Designing a nanobody against a Dyadobacter DUF7674 protein

The target is a DUF7674 domain-containing protein from Dyadobacter, possibly a single domain of it: MITQFQIIGLLKHELPKMNGKAYFSEIPRAFSSIHASIYCLSDFTRKNLESKHFKTARKCFALAEKIYLDGDIMVQLLIERVFIDSLILEKTIKGKNHLETLIPPVLQKIYLTHQEQISPSHT

The starting nanobody, numbered sequentially along its chain: QVQLQESGGGLVQPGGSLRLSCAASGSSLRLYIAGWYRQAPGKQREPVAISYSEDITQYAEPVKGRFTISRDNAQNKVYLQMNSLKPEDTAVYYCWLFRPARQTSSWGQGTQVTVSS

This is the structural model for those sequences.
Amino acid sequence: MITQFQIIGLLKHELPKMNGKAYFSEIPRAFSSIHASIYCLSDFTRKNLESKHFKTARKCFALAEKIYLDGDIMVQLLIERVFIDSLILEKTIKGKNHLETLIPPVLQKIYLTHQEQISPSHT
Amino acid sequence: QVQLQESGGGLVQPGGSLRLSCAASGSSLRLYIAGWYRQAPGKQREPVAISYSEDITQYAEPVKGRFTISRDNAQNKVYLQMNSLKPEDTAVYYCWLFRPARQTSSWGQGTQVTVSS
């Protein structure tokens, strides 16, 4: 089982080229380091999709799915409310919606549910 | 650019309660980490409660169990329910929104909370 305390090390080991901040600059690190790390994973995934680095993007999605499936309840919330929701809110894919084809099945269900909550579809 | 307006501050006796409200306009609250900071006279501004999402919150140790942050993304509002207030809670309370994509903050002008007998 993956706990919130293992996430930073796991990300550094599996994605050594991920170069985002592991903290939010105006929040004390005790408040934000795990949240910032998951946001960084989401941002890195999005940037690789935008750059058409699909192999890296698939690795990011697979890692997010592993973290979700093996994680405790707080880790699962971080994937649902930080990783997935940041993808929806930041609108990273221009007109083609590559997210729906690359998101692993377990996360895709969460993505579609939250997308409907955030931007309800038309009738 | 998001604009913030706090309300709900005032004078209250020890043990009393107040509910602070922060109305956000100009942008969707869903884009933001939201929080309340406070600044007592002669002290640095400090975080009190942070809402990372509807379901993920964090509190400063002195207020755990007494204060509750909540948000209403549909109405673009952030709340701080303050119960069991103590004189040491006396401060100016600031609504705060943080945009992770830009690493930038927006602040309200503050609302005074005074707890005295």

Every structure and binding outcome here is a computational prediction, and none has been measured.

1. Can I order Ile50→Tyr, Tyr52→Met, Glu54→Trp and Gln103→Ile together without worrying about losing binding? Prediction: No, binding likely drops sharply relative to the parent, meaning the best design so far. In the parent's CDR2, Ile50 rests on the target's Phe31, Tyr52 hydrogen-bonds to that residue's backbone, and Glu54 forms a salt bridge with the target's Arg81. Gln103 in CDR3 is peripheral. The mutant cannot be placed reliably, and no single mutation can be blamed.

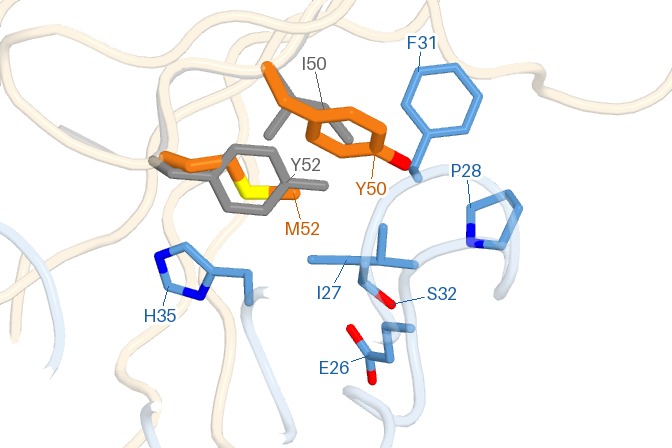
Tyr52→Met and Ile50→Tyr, overlaid on the parent's pose near the target's Ile27, Phe31 and His35, with old side chains gray, new ones orange and target residues blue. Dashes in these pictures mark polar contacts in a single prediction; some don't hold up in repeat predictions, and the text doesn't count them.

2. Is the Asp55→Glu mutant predicted to improve on the parent? Prediction: No, it is a step backward. Asp55 in CDR2 pairs with the target's Arg81. Glutamate keeps the charge and adds one carbon of reach, yet the mutant has no dependable pose. The contacts do not explain why.

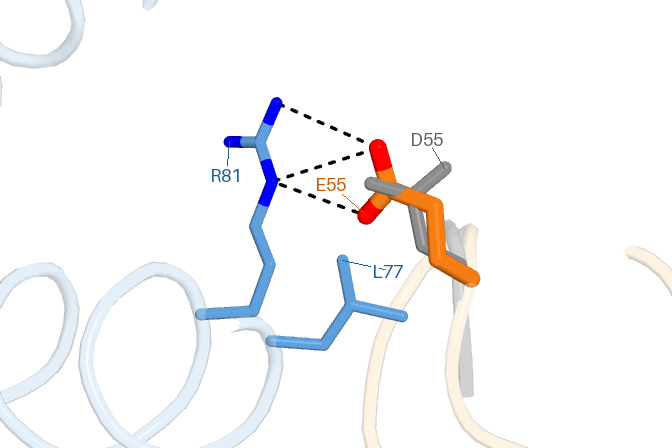
Asp55→Glu beside the target's Leu77 and Arg81.

3. If I introduce Ser53→Ile, Asp55→Glu, Gln58→Ala and Ala101→Ser, does binding go down? Prediction: No, it goes up, and this mutant becomes the parent. In CDR2, Ile53 and Ala58 keep their predecessors' contacts with the target's Arg81 and Phe31, respectively. Glu55 holds the Arg81 salt bridge and also lies against the target's Leu77. In CDR3, Ser101 keeps a backbone hydrogen bond to the target's Tyr39, while its new hydroxyl bonds to Glu90.

Elsewhere, the binder's Ile56 trades the target's Leu77 for Met74, and its Ser105 loses a hydrogen bond to Glu26. No mutation can take sole credit, and Glu55, unfavorable alone, evidently works in this company.

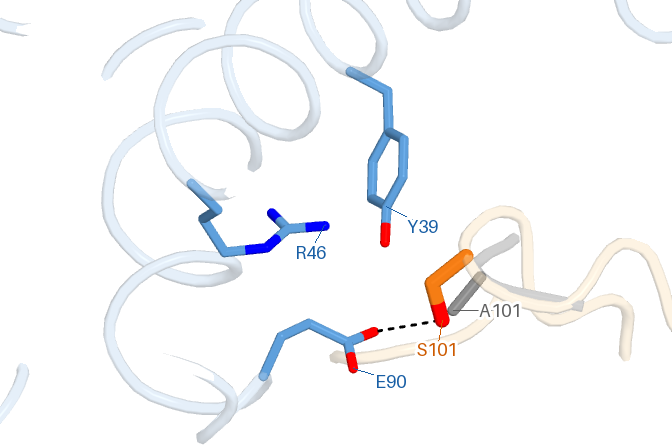
Ala101→Ser with the target's Tyr39, Arg46 and Glu90.

4. Can I order Ile33→Thr without losing binding? Prediction: No, binding likely drops. Ile33 in CDR1 nestles against the target's Phe24, Ile27 and His35. Threonine is similarly branched but smaller and polar, and it only grazes Ile27 and His35. This largely hydrophobic patch seems to need the fuller nonpolar side chain.

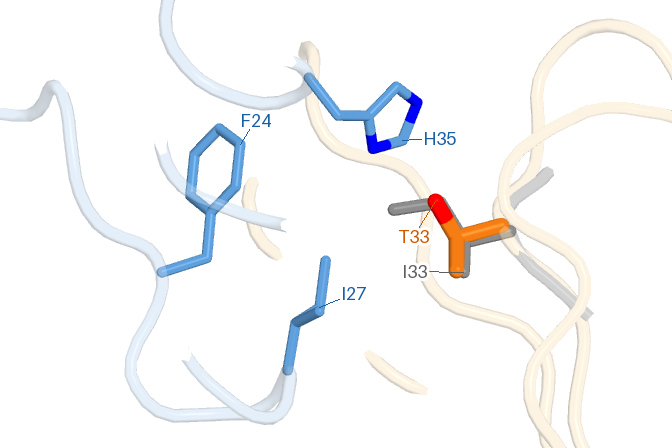
Ile33→Thr among the target's Phe24, Ile27 and His35.

5. Would Tyr59→Asp be an improvement on the parent? Prediction: No, the two are roughly equal, and the parent stays. Tyrosine and aspartate at this CDR2 position both just brush the target's Phe31, which probably explains why so drastic a swap is tolerated. The binder's Ile53 picks up the target's Leu77 and its Ala60 picks up Phe31, without a clear payoff.

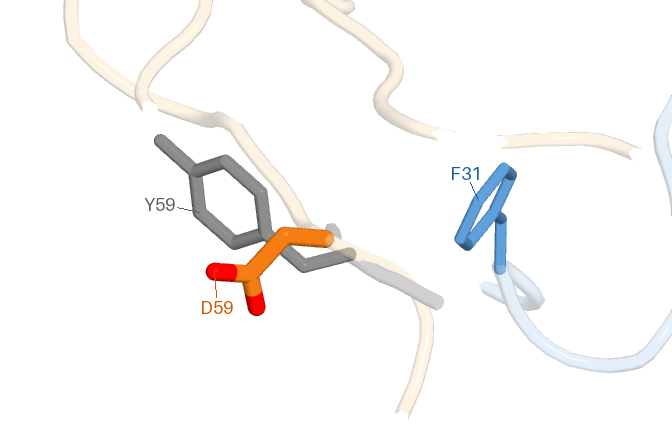
Tyr59→Asp near the target's Phe31.

6. So if I introduce Tyr52→Asp, does binding go down? Prediction: Yes, it drops steeply. The parent's Tyr52 sits against the target's Ile27, Ser33 and His35 and hydrogen-bonds to the backbone of Phe31. With aspartate, no trustworthy pose emerges. A short, charged side chain probably cannot fill that space, and it is costly to strip of water.

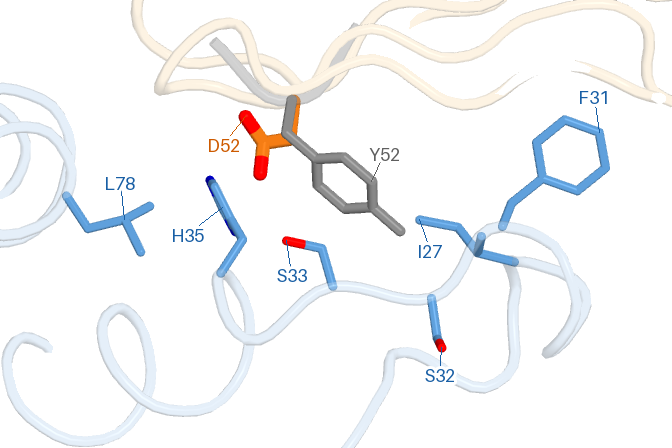
Tyr52→Asp overlaid on the parent's pose, with the target's Ile27, Phe31, Ser33 and His35.

7. Is Tyr52→Ile safe to order without losing binding? Prediction: No, binding likely weakens. Isoleucine makes nonpolar contact with the target's Phe31 and His35, but it gives up Ile27 and Ser33 and has no hydroxyl to bond with. The binder's Ser101 also loses its backbone hydrogen bond to the target's Tyr39. Hydrophobicity alone appears to be an incomplete substitute for tyrosine.

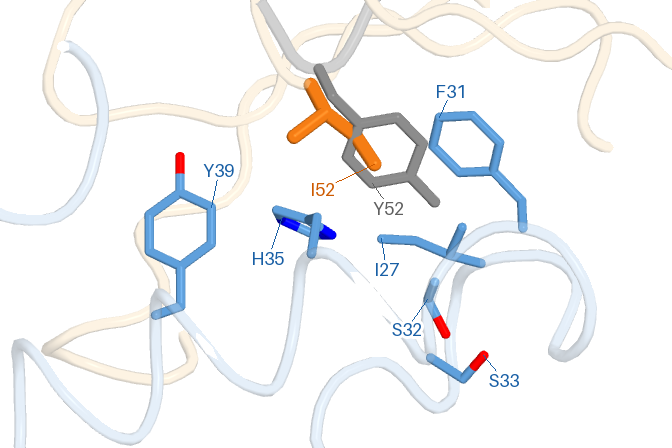
Tyr52→Ile with the target's Ile27, Phe31, His35 and Tyr39.

8. Does the mutant with Leu31→Phe, Ile33→Val, Glu55→Ser and Phe98→Arg improve on the parent? Prediction: No, it is a long step backward. In the parent, CDR1's Leu31 touches the target's Leu89 and Glu90, and CDR3's Phe98 lies against Phe24 and Glu26. The mutations enlarge the first and put a charge on the second, while also trimming Ile33 and removing the acid that pairs with the target's Arg81. The pose becomes uncertain, and any of these could contribute.

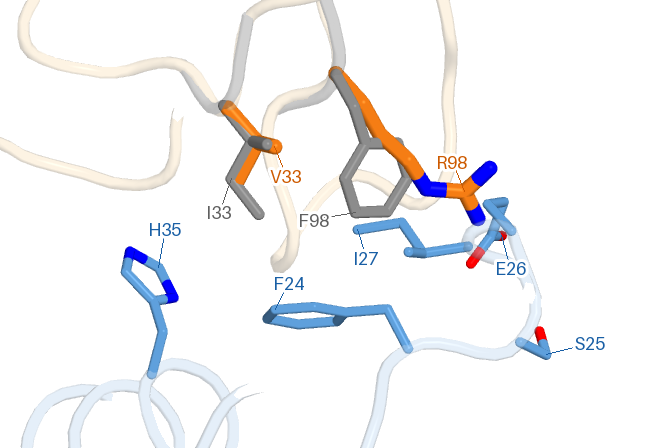
Ile33→Val and Phe98→Arg overlaid on the parent's pose, with the target's Phe24, Glu26, Ile27 and His35.

9. If I make Leu31→Phe, Tyr52→Pro, Ile53→Leu and Pro100→Asn, does binding go down? Prediction: Yes, it falls a long way. All four parent residues touch the target, including Ile53 at the target's Arg81 and CDR3's Pro100 at Phe24 and Tyr39. The mutant finds no convincing pose. Losing Tyr52 is a plausible cause given mutants 6 and 7, though moving prolines could also reshape both loops.

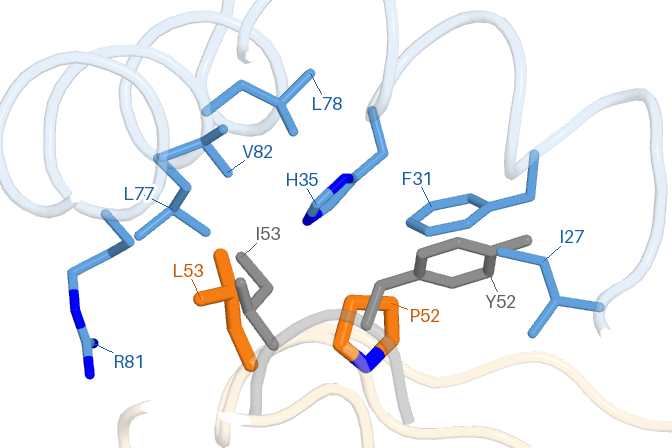
Tyr52→Pro and Ile53→Leu near the target's Phe31, His35, Leu78 and Arg81.

10. Can I order Tyr52→Lys without worrying about binding? Prediction: No, binding likely drops sharply. Lysine has length and can donate hydrogen bonds, but it replaces the flat ring against the target's Ile27 and His35 with a flexible, charged chain. As with aspartate, the binder's placement is unresolved, suggesting that this site suits neither charge.

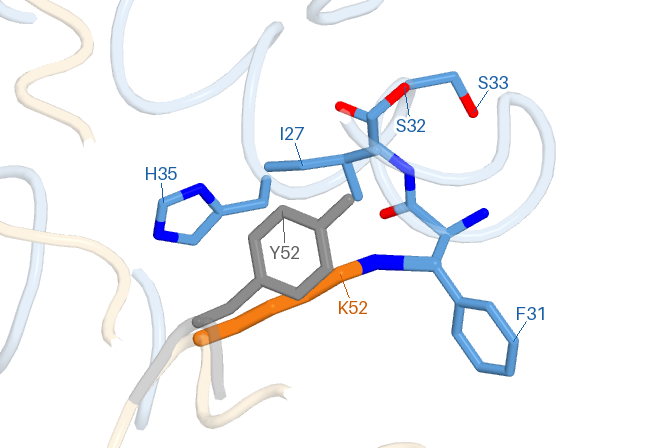
Tyr52→Lys with the target's Ile27, Phe31, Ser33 and His35.

11. Is Pro100→Phe expected to beat the parent? Prediction: No, it is a step back. Proline fits against the target's Phe24 and Tyr39. Phenylalanine keeps Tyr39 and reaches Tyr23, Ala36 and Cys40, but it leaves Phe24, as do the binder's Ile33 and Phe98. The larger ring seems to win new contacts at the cost of a more useful hydrophobic cluster.

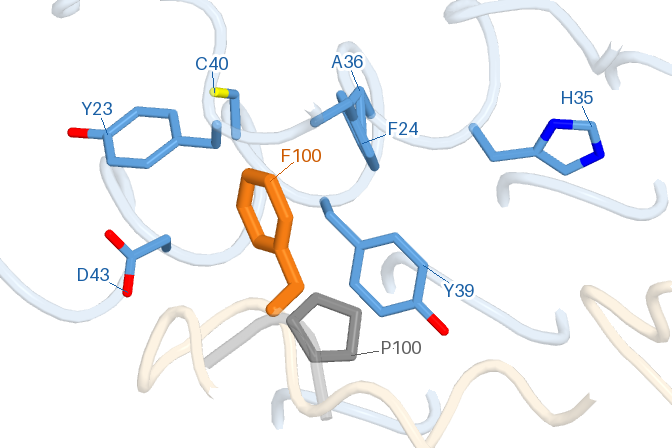
Pro100→Phe with the target's Tyr23, Phe24, Ala36, Tyr39 and Cys40.

12. So if I introduce Ser28→Asp, does binding go down? Prediction: No, it goes up, and Asp28 is carried forward. Ser28 in CDR1 has no consistent contact with the target, whereas aspartate touches the target's Leu89. An acid is not a natural partner for leucine, so that contact hardly explains the gain. Aspartate might help settle the loop, but this is a guess.

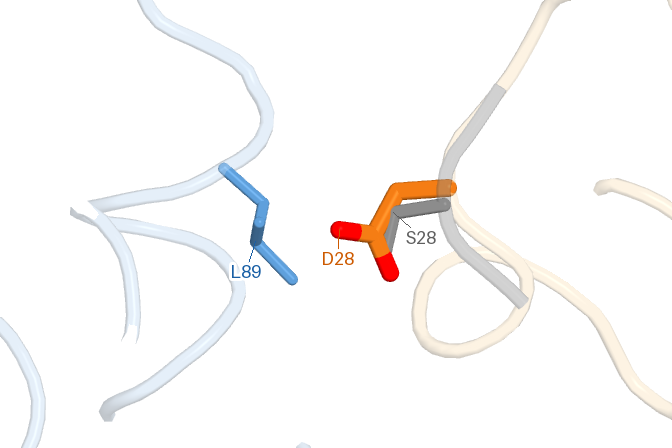
Ser28→Asp beside the target's Leu89.

13. Can I order Arg30→Gln, Leu31→Arg, Pro100→Ile and Gln103→Trp without losing binding? Prediction: No, expect a large drop. The parent's Arg30 lies along the target's Leu89 and Ile118, with Leu31 also on Leu89. The mutations shorten the first and charge the second, while CDR3 loses its proline and gains a bulky ring at the interface's edge. No reliable pose remains to tell these effects apart.

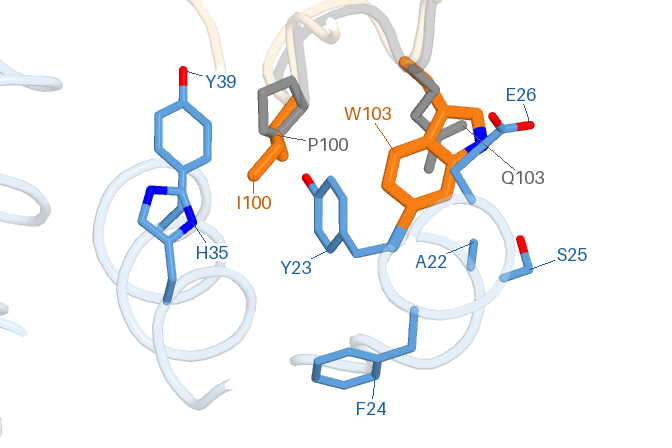
Pro100→Ile and Gln103→Trp near the target's Tyr23, Phe24, Glu26 and Tyr39.

14. Does Ile56→Leu improve on the parent? Prediction: Yes, it is an improvement, and it becomes the new parent. Both side chains at this CDR2 position meet the target's helical residues Met74 and Leu78, and the binder's Ile53 now reaches Leu78 too. Leucine has the same volume but branches farther from the backbone, which may let the loop sit more snugly on this greasy surface.

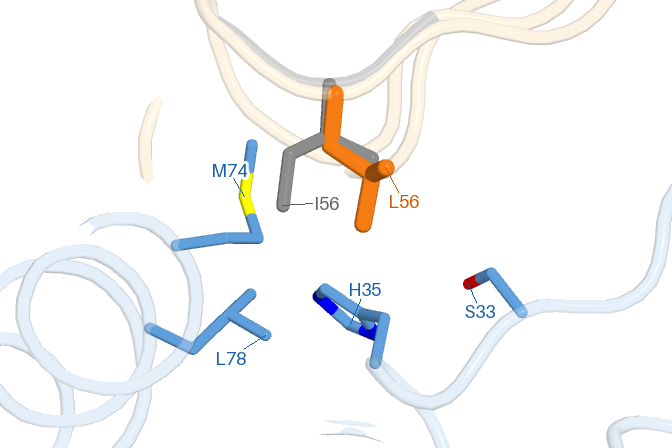
Ile56→Leu with the target's Met74 and Leu78.

15. If I introduce Leu31→Arg, Tyr52→Leu, Glu55→Thr and Ala58→Glu, does binding go down? Prediction: Yes, it drops heavily. Thr55 cannot keep the salt bridge to the target's Arg81, and Arg31 retains Leu89 but not Glu90. Leu52 lacks tyrosine's hydrogen bond to the target's Phe31 backbone, although Glu58 now makes one. The whole binder shifts, pulling its Pro47 and Ile50 off Phe31 and its Asp28 off Leu89. The new bond apparently cannot offset the combined losses.

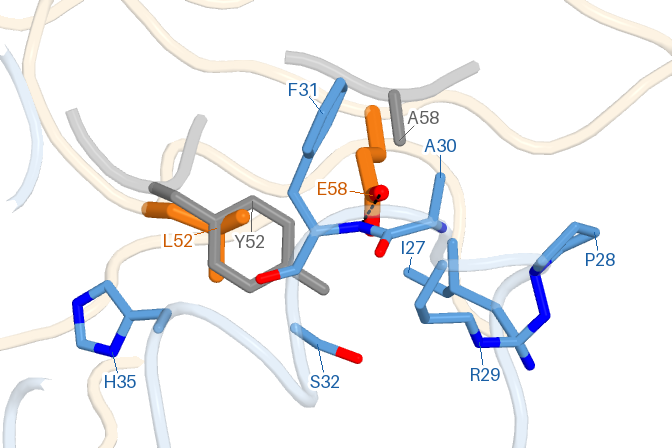
Tyr52→Leu and Ala58→Glu with the target's Ile27, Arg29, Phe31 and His35.

16. Can I order Glu54→Ser and count on keeping binding? Prediction: No, binding likely falls sharply. Glu54 formed a salt bridge with the target's Arg81 at the start, but in the current parent it only skims that residue. Even so, the serine mutant cannot be placed with any certainty. Direct contacts do not explain this, though a longer-range attraction to Arg81 may matter.

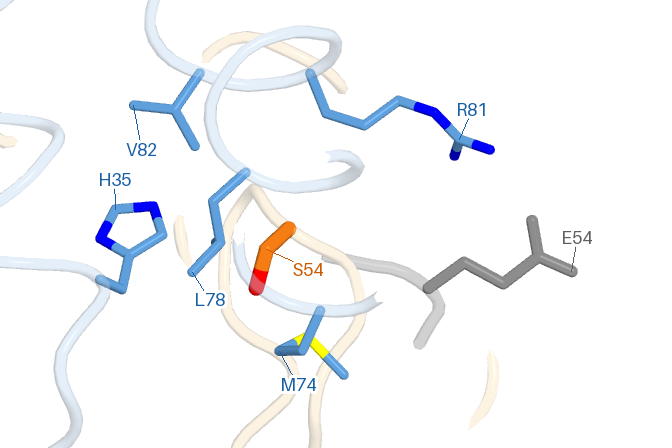
Glu54→Ser overlaid on the parent's pose, with the target's Leu78, Arg81 and Val82.

17. Would Asp28→Leu, Tyr52→Phe, Ile53→Ser and Glu54→Pro together improve on the parent? Prediction: No, they are a major step backward. The binder loses the aspartate gained in mutant 12, the Tyr52 hydroxyl, the acid at 54, and the isoleucine that spans the target's Leu77, Leu78 and Arg81. Its pose is left undetermined. With so much changed, this does not show whether phenylalanine alone could serve at 52.

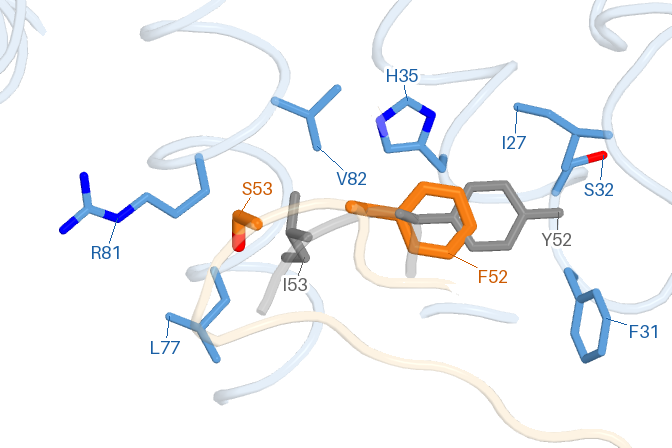
Tyr52→Phe and Ile53→Ser near the target's Phe31, His35, Leu77 and Arg81.

18. So if I introduce Ser101→Trp, does binding go down? Prediction: Yes, it drops. Tryptophan leans on the target's Asp43, Arg46 and Glu90, but serine's hydrogen bonds to Tyr39 and Glu90 are gone. The binder's Ile33 and Tyr52 both leave the target's His35 and pick up Tyr39, and Ile33 also loses Phe24. A big ring at this polar spot seems to disturb the central fit.

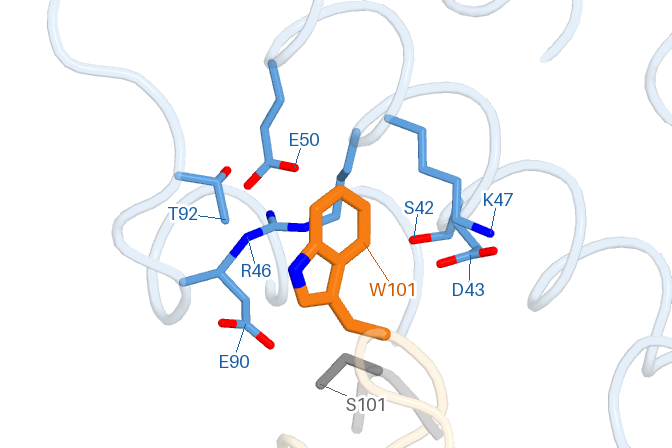
Ser101→Trp with the target's Asp43, Arg46 and Glu90.

19. Can I order Tyr52→Leu on its own without losing binding? Prediction: No, binding likely drops by a wide margin. Leucine touches the target's Phe31 and His35, but the hydrogen bond and the contacts with Ile27 and Ser33 disappear. The binder's framework Pro47 also leaves the target's Pro28 and Phe31, and its Leu56 trades Leu78 for Phe31. Tyrosine therefore seems to position its neighbors as well as make contacts of its own.

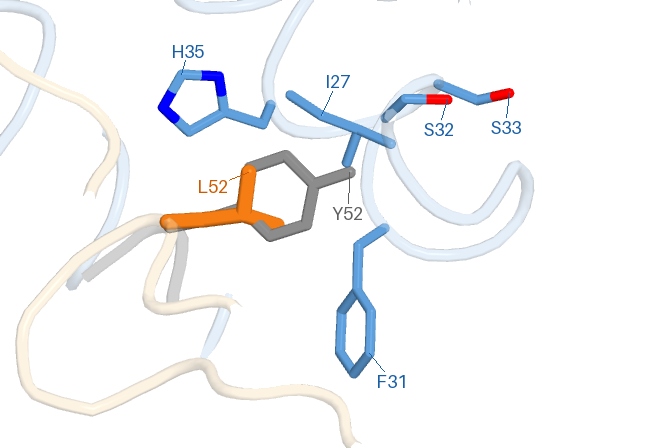
Tyr52→Leu with the target's Ile27, Phe31, Ser33 and His35.

The best design overall is mutant 14, which carries Ser28→Asp, Ser53→Ile, Asp55→Glu, Ile56→Leu, Gln58→Ala and Ala101→Ser. It is predicted to bind far better than the starting nanobody, with a confidently modelled interface.

Its sequence is: QVQLQESGGGLVQPGGSLRLSCAASGSDLRLYIAGWYRQAPGKQREPVAISYIEELTAYAEPVKGRFTISRDNAQNKVYLQMNSLKPEDTAVYYCWLFRPSRQTSSWGQGTQVTVSS

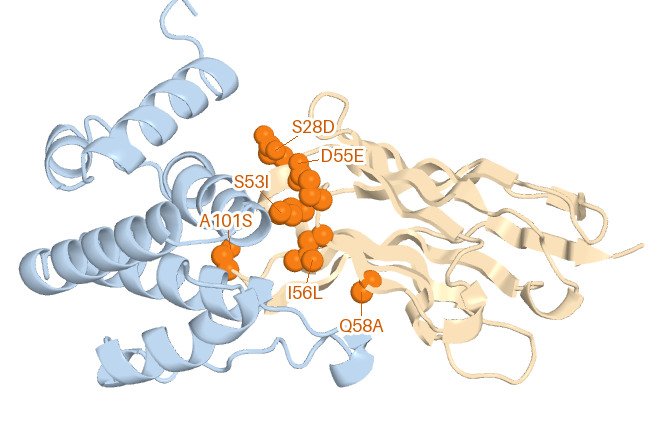
The final complex, with the target pale blue, the binder pale orange and the side chains that differ from the start as orange spheres.

For this target, the predictions favor a close hydrophobic fit around its Phe24, Ile27, Phe31 and His35. The binder supplies that with Ile33, Pro47, Ile50, Tyr52, Trp96, Phe98 and Pro100, though several of these were never changed alone. Position 52 has the strongest evidence: tyrosine offers both a ring and a hydrogen bond to the target's backbone, and every replacement tried alone is predicted to weaken binding. Isoleucine is preferred to threonine at 33, and compact proline to phenylalanine at 100.

Against the target's Met74, Leu77, Leu78 and Arg81, the predictions favor aliphatic side chains with acids beside them. That means leucine at binder position 56, glutamate at 54, and Ile53 and Glu55, which are supported only as part of a group. Around the target's Tyr39 and Glu90, they favor a small hydrogen-bonding residue such as Ser101, with Arg99 supplying a salt bridge to Glu90. The binder's Asp28, Arg30 and Leu31 cover the target's Leu89.

The changes to avoid are charged or aliphatic replacements for the binder's Tyr52, a small polar residue at 33, bulky rings at 100 or 101, and removal of the acid at 54, however lightly it seems to touch the target.